Scientist: The target is a polymerase beta nucleotidyltransferase domain-containing protein from Clostridia. The site spans helices, strands and loops, mixing hydrophobic and charged side chains.

The target sequence is: MTQEFVRLKRLLDMKREEELDKRRALAWLKARQVASFLRDTYGAQEVILYGSLARGDFRQGSDIDLYIKGFTGPYWQMLARAGRLAAPFEVSIVCAEDALPSLQEEVAREGVKI

The starting minibinder, 69 residues long, is: QRLSEDELSAEFLRRYPTEDGDAVLRAHGLTPGGPVDEIIAAIPPEQQDPFRRMLRKFRKQVDRDRAAQ

The two are predicted to dock like this:
């Protein structure tokens, strides 16, 4: 592998990491905006970010994963509205009251209250 | 042992029912354990992709929980 090729690959890798960092920062901003929306419009008592964004390994195509406590109301309407607010990211929202045990453990281990 | 698609759909809808319960499904001759593609077609268009995505994530969660037993 020529030295010129190695050098070009390093530059492309650095640019890719910079774009991923910018995408992660935007995803955090959108996650916080969605959390405020869920509290203000649907009365959610607590919103917890988990998954790849919380772990720090958020990649192209990753969802924003939210775990909410104290939600009552029209879930699918809420999810569709949250999804529009989170654009260009997809959002998944799990209600703590209905969460499977393994997800509860994942959230306890890595979740971030936002 | 994996849940069938019908069993998975029924568990999913029990946790996250349609806004008017089963009324939309009954109007189409469907139940929560019915054909998942027909269930998706019966709900509002803006909810169809979110439904598919959450069902796929739910499958992964169920499979993970069962593997932990």

How are its mutants ranked?

Colleague: Each is compared with the current lead, the best design so far. All structures and outcomes come from computed predictions, not measurements. Mutations are always in the binder, and the residues they contact are the target's.

Scientist: Gln61, in binder helix 4, hydrogen-bonds to Ser102 and touches Leu103. What does Q61Y do?

Colleague: Predicted binding is stronger, and this becomes the current lead. Tyr61 lies against Leu100, Ser102, Leu103 and Glu106, hydrogen-bonding to Glu106 and, through its backbone, Ser102. A ring with a polar tip probably suits this mixed patch.

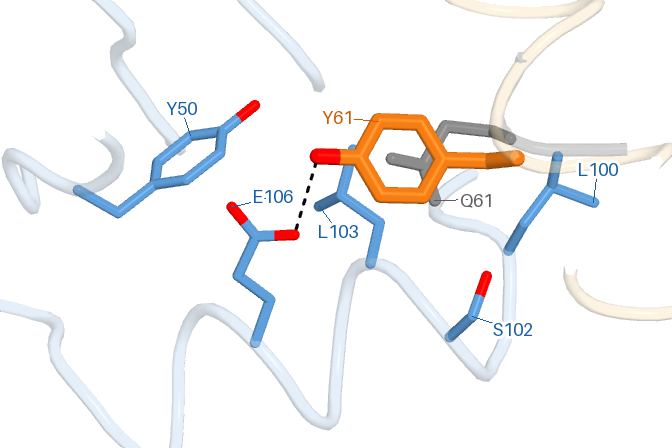
Q61Y near target Leu100, Ser102, Leu103 and Glu106, with the old side chain gray, the new one orange and target residues blue. The close-ups each come from a single predicted structure, whose polar contacts are dashed; some don't hold up in repeat predictions, and the text doesn't count them.

Scientist: What about E19T, F51W and D65L together? Binder Glu19 touches Pro74 and Gln77, Phe51 meets Trp76, and Asp65 hydrogen-bonds to Ser102.

Colleague: That is a far poorer predicted binder, with no reliable placement on the target. Leucine's side chain cannot hydrogen-bond, and tryptophan may crowd target Trp76, but the effects cannot be separated.

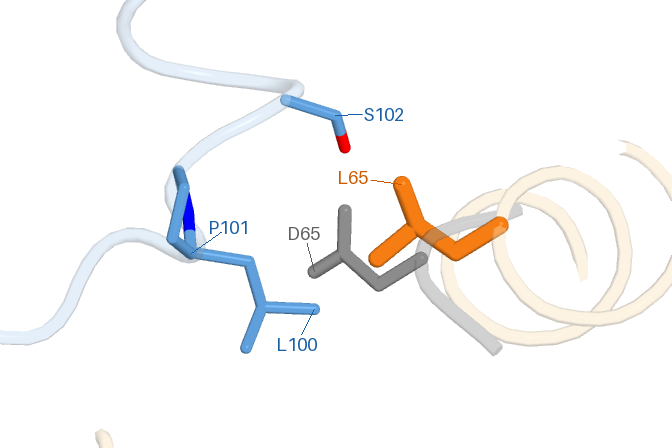
D65L beside target Leu100, Pro101 and Ser102.

Scientist: And F51L, K57H and Y61T? Besides the Phe51 and Tyr61 contacts, these involve Lys57's salt bridge to target Asp65 and hydrogen bonds to Tyr50 and Ser92.

Colleague: The modelled interaction gets much weaker, and the pose is uncertain. Losing two large rings and a dependable positive charge could each contribute.

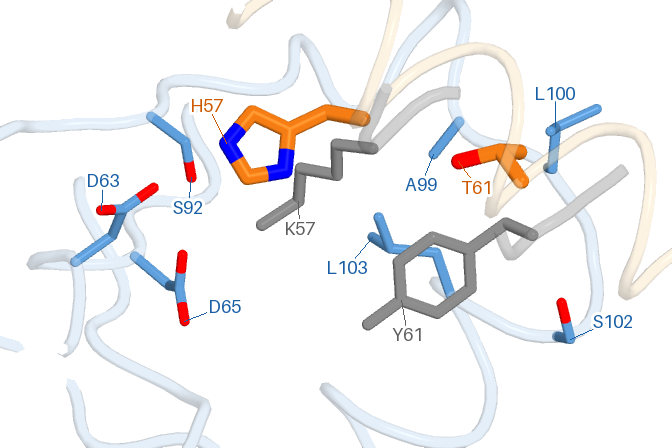
K57H and Y61T laid onto the earlier design's pose, near target Asp65, Ser92, Leu100 and Ser102.

Scientist: Ile43, in a binder loop, has no steady contact. How does I43F fare?

Colleague: It is a better predicted binder and becomes the current lead. Phe43 reaches target Trp76, suggesting that its larger ring bridges a gap isoleucine cannot. Binder Arg15 also gains contacts with Ala99 and Leu100, while Tyr16 lets go of Tyr75 and Trp76.

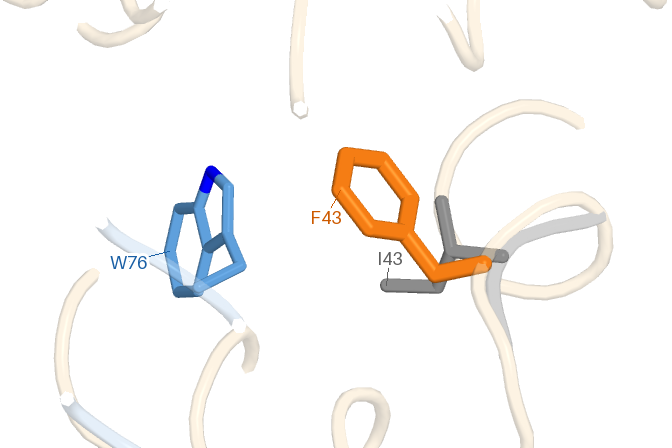
I43F beside target Trp76.

Scientist: Binder Glu19, in helix 2, now has no consistent partner. What happens with E19P?

Colleague: Predicted binding is about the same, so the mutation is not kept. Pro19 touches Gly73, while binder Thr18 loses its hydrogen bond to Trp76, perhaps an even trade.

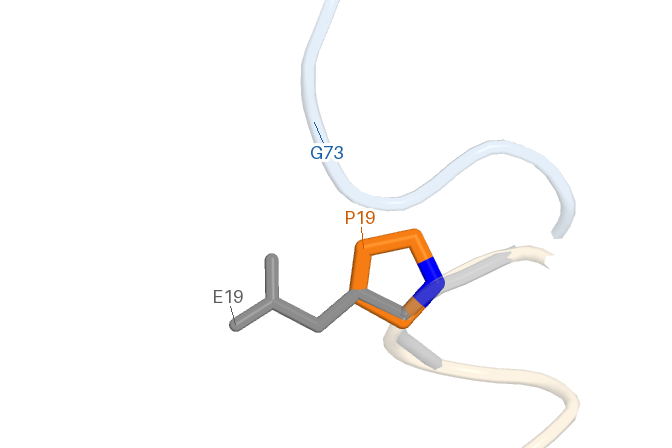
E19P beside target Gly73.

Scientist: Binder Gln47 rests against Trp76. What about Q47L?

Colleague: The modelled interaction hardly changes, and the current lead stays. Leucine adds Leu79 and Ala80, and binder Glu46 pairs with Arg84. However, binder Pro50 and Met54 lose hydrophobic contacts, so packing seems merely redistributed.

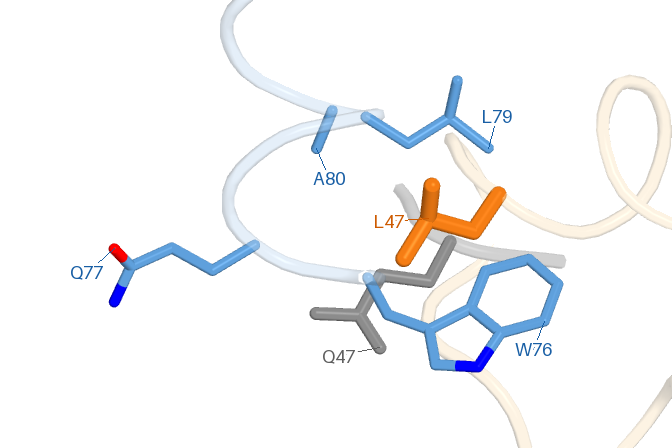
Q47L among target Trp76, Gln77, Leu79 and Ala80.

Scientist: And G21F, where the glycine only grazes Trp76?

Colleague: Predicted binding is far weaker. The ring also makes little contact, and binder Thr18 loses its bond to Trp76. The contacts don't explain so large a drop; a bulky side chain may disturb binder helix 2.

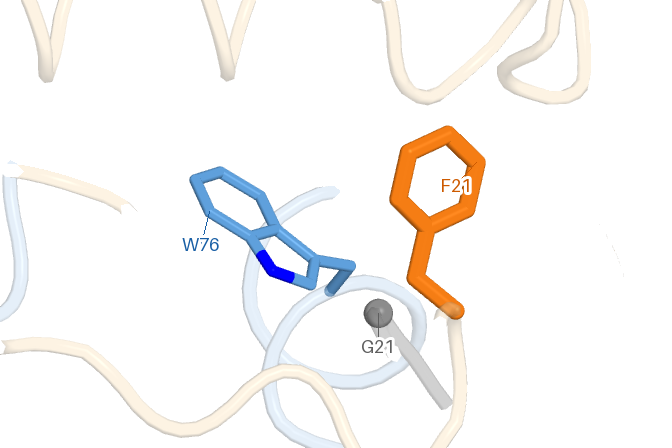
G21F near target Trp76.

Scientist: Take D20M, Q47L and F51I. All three original residues touch Trp76, and Asp20 also meets Pro74 and hydrogen-bonds to the backbone of Tyr75, Trp76 and Gln77.

Colleague: This mutant is a much poorer predicted binder. Leu47 and Ile51 still reach Trp76, but Met20 only brushes it and loses those bonds. Aspartate suits the exposed backbone at a helix's start, making its loss a plausible cause. Q47L alone is neutral, but F51I may contribute.

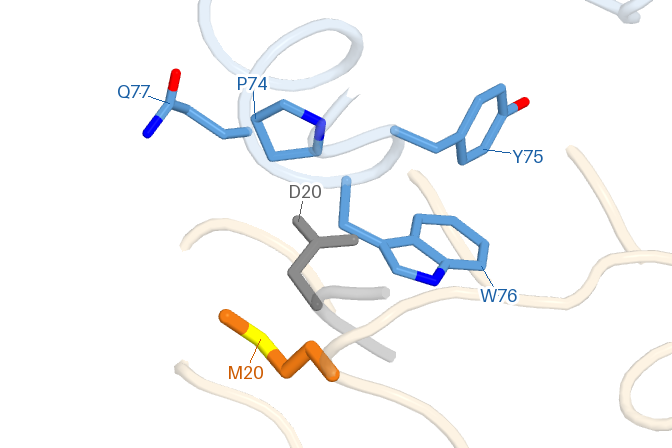
D20M beside target Pro74, Tyr75, Trp76 and Gln77.

Scientist: What does Y61I do, given that Tyr61 covers Leu100, Ser102, Leu103 and Glu106?

Colleague: The modelled interaction gets weaker. Isoleucine retains only Leu100, so hydrophobicity apparently cannot replace tyrosine's reach and hydrogen bonding.

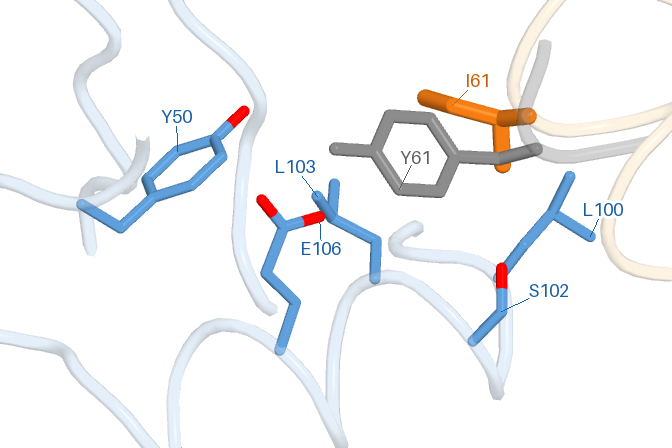
Y61I near target Leu100, Ser102, Leu103 and Glu106.

Scientist: Binder Val62 also sits against Leu100. How does V62N compare?

Colleague: Predicted binding is essentially unchanged. Asparagine scarcely reaches Leu100, suggesting that this contact contributes little.

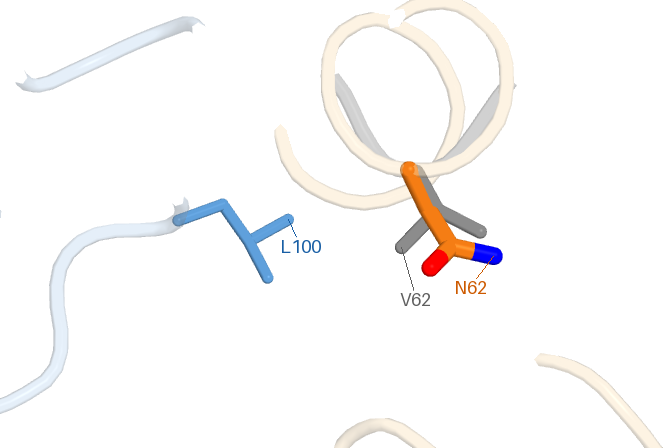
V62N beside target Leu100.

Scientist: And V62W, at that same Leu100 contact?

Colleague: It is a comparable predicted binder, so valine stays. Tryptophan touches Leu100 and nothing new, as might be expected at a tolerant edge of the interface.

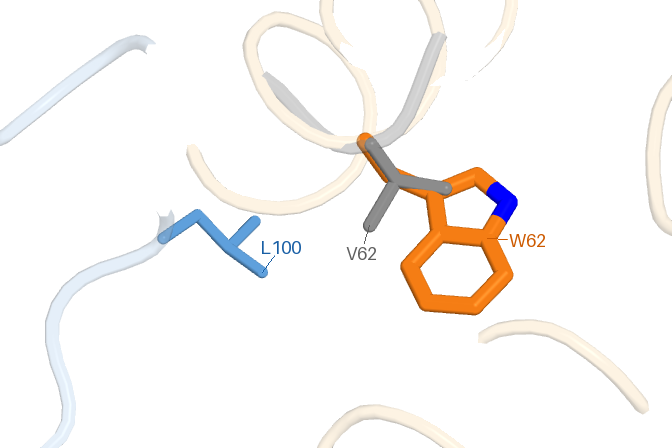
V62W beside target Leu100.

Scientist: Binder Arg53 forms a salt bridge with Glu90. What about R53K?

Colleague: The modelled interaction holds about level, and the current lead stands. Lysine pairs with both Glu90 and Asp63. The extra bridge seems to add little, perhaps because water competes for these charges.

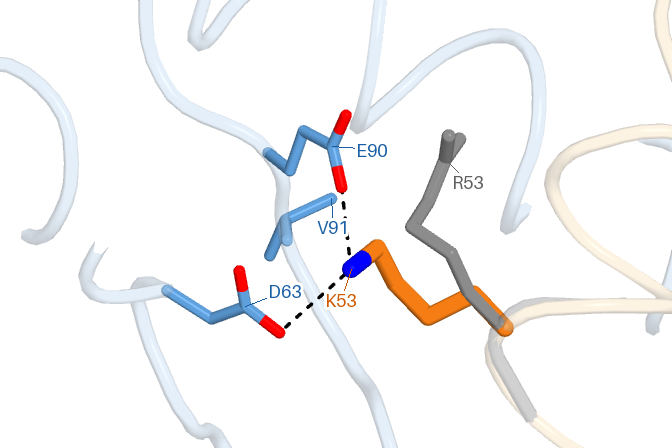
R53K near target Asp63, Glu90 and Val91.

Scientist: Binder Met54 nestles against Trp76, Leu79 and Ser92. What follows from M54A?

Colleague: Predicted binding is much weaker. Alanine holds none of those contacts, probably leaving a hollow that the long, flexible methionine fills.

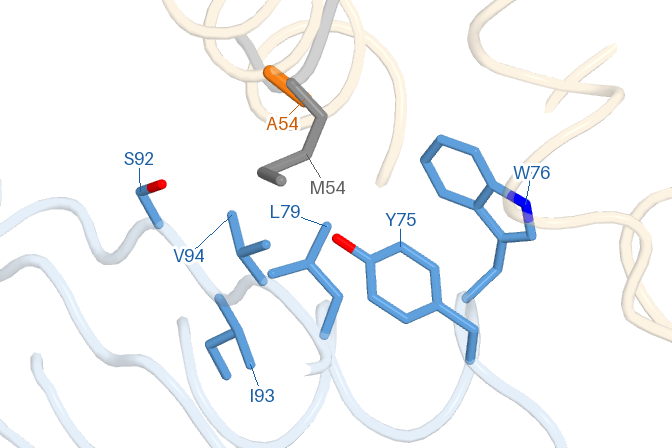
M54A among target Trp76, Leu79 and Ser92.

Scientist: Consider G21V, Q47V and D65T. Binder Gly21 skims Trp76, Gln47 leans on it, and binder Asp65 touches Pro101 and bonds to Ser102.

Colleague: Together they make a far poorer predicted binder. Val47 keeps Trp76 and Thr65 keeps the Ser102 bonds, though not Pro101. Val21 has no steady contact, and binder Asp20 loses Pro74 and its bond to Tyr75. As with G21F, replacing glycine may unsettle this region, though this mutant doesn't isolate that.

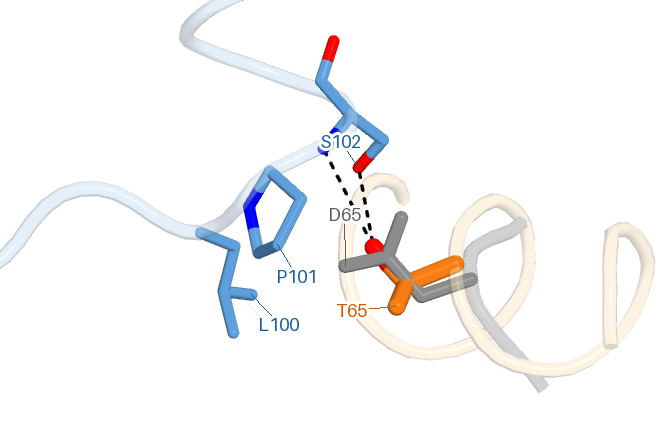
D65T beside target Leu100, Pro101 and Ser102.

Scientist: What does F43E do at the binder loop's contact with Trp76?

Colleague: The modelled interaction gets far weaker. Glutamate, like the original isoleucine, makes no lasting contact, and its charge probably suits this aromatic surface poorly.

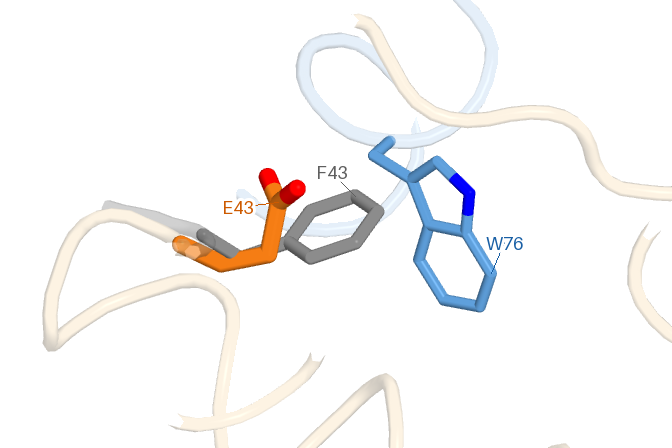
F43E near target Trp76.

Scientist: What about Y16G, E19P and R53F? Binder Tyr16 touches Asp98 and bonds to its backbone, Glu19 has no steady partner, and Arg53 pairs with Glu90.

Colleague: Predicted binding is stronger, and all three enter the current lead. Gly16 hardly reaches Asp98, Pro19 meets Gly73, and Phe53 spreads over Asp63, Glu90, Val91 and Ser92. Binder Arg56 takes over the Glu90 bridge, and Lys57 adds one to Asp63. Broader packing with charge pairing preserved may explain it, but no single mutation can be credited, and E19P alone is neutral.

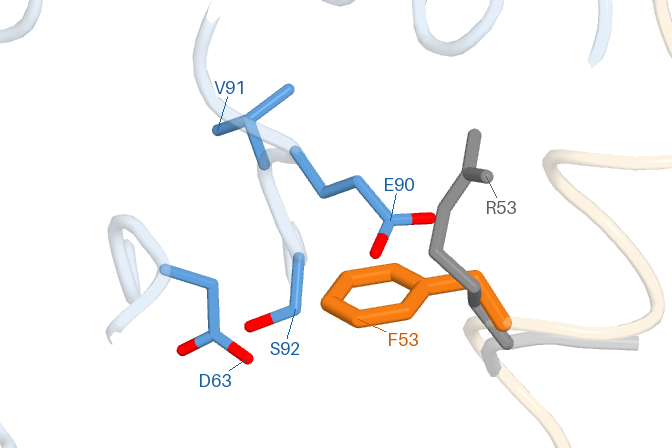
R53F near target Asp63, Glu90, Val91 and Ser92.

Scientist: Binder Lys57 now bridges target Asp63 and Asp65 and touches Ser92. How does K57R fare?

Colleague: It is a similar predicted binder, so lysine stays. Arginine keeps both bridges but loses Ser92, suggesting that charge matters more than shape here.

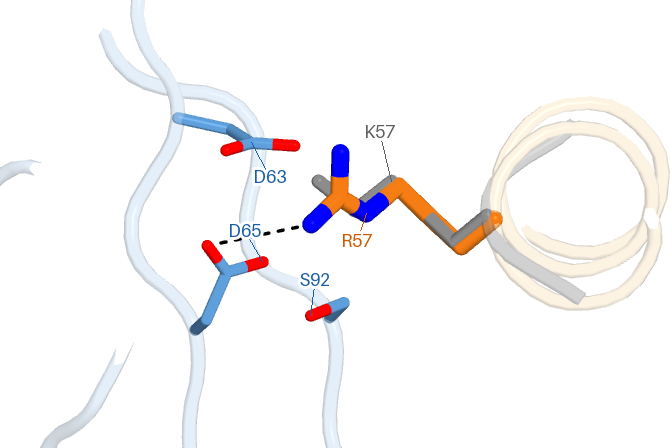
K57R near target Asp63, Asp65 and Ser92.

Scientist: And R15M, E46K and F58S? Binder Arg15 bonds to the backbone of Asp98 and Ala99, Glu46 grazes Ala80 and Arg84, and both Arg15 and Phe58 touch Leu100.

Colleague: Predicted binding is far weaker, with no trustworthy pose. Methionine cannot make arginine's hydrogen bonds, lysine may repel target Arg84, and serine offers Leu100 little surface. Any of these could contribute.

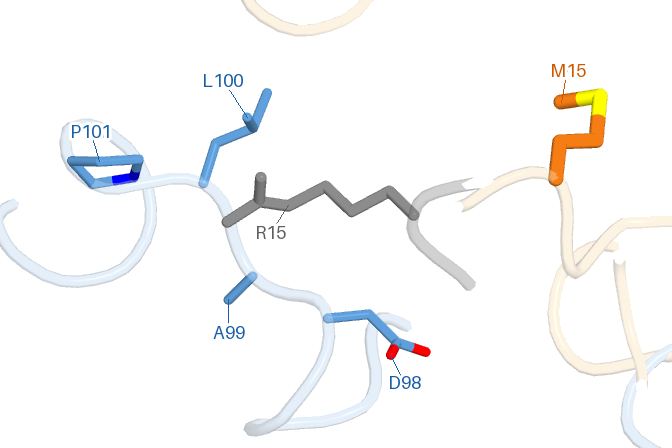
R15M laid onto the earlier design's pose, near target Asp98, Ala99, Leu100 and Pro101.

Scientist: Which design ranks highest overall?

Colleague: The one carrying Y16G, E19P, I43F, R53F and Q61Y. It is a far better predicted binder than the start, with a confidently modelled interface.

Its sequence is: QRLSEDELSAEFLRRGPTPDGDAVLRAHGLTPGGPVDEIIAAFPPEQQDPFRFMLRKFRKYVDRDRAAQ

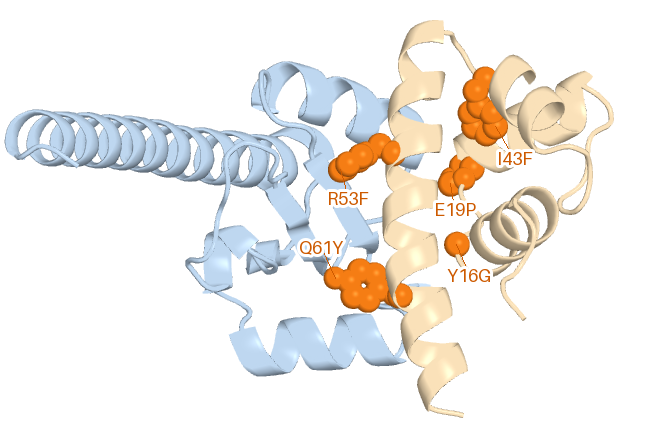
The final complex, with the target pale blue, the binder pale orange and side chains that differ from the start as orange spheres.

Scientist: So what does this target want from a binder?

Colleague: The predictions favor hydrophobic cover around target Trp76 and Leu79, with an aromatic ring at binder position 43 and a long nonpolar side chain at 54. They also favor tyrosine at 61, reaching from target Leu100 to Glu106. Single mutations support those three choices.

With less certainty, they favor binder Asp20 and Arg15 for bonding to the target backbone, Phe51 against Trp76, Phe58 against Leu100, and a hydrogen-bonding residue at 65 for Ser102. Facing the target's acidic patch, a positive charge at 57 fits, and so does a ring at 53, with binder Arg56 pairing with Glu90. Binder positions 19, 47 and 62 tolerate some change.

The predictions argue against bulk at binder position 21, negative charge at 43, and shorter side chains at 54 or 61.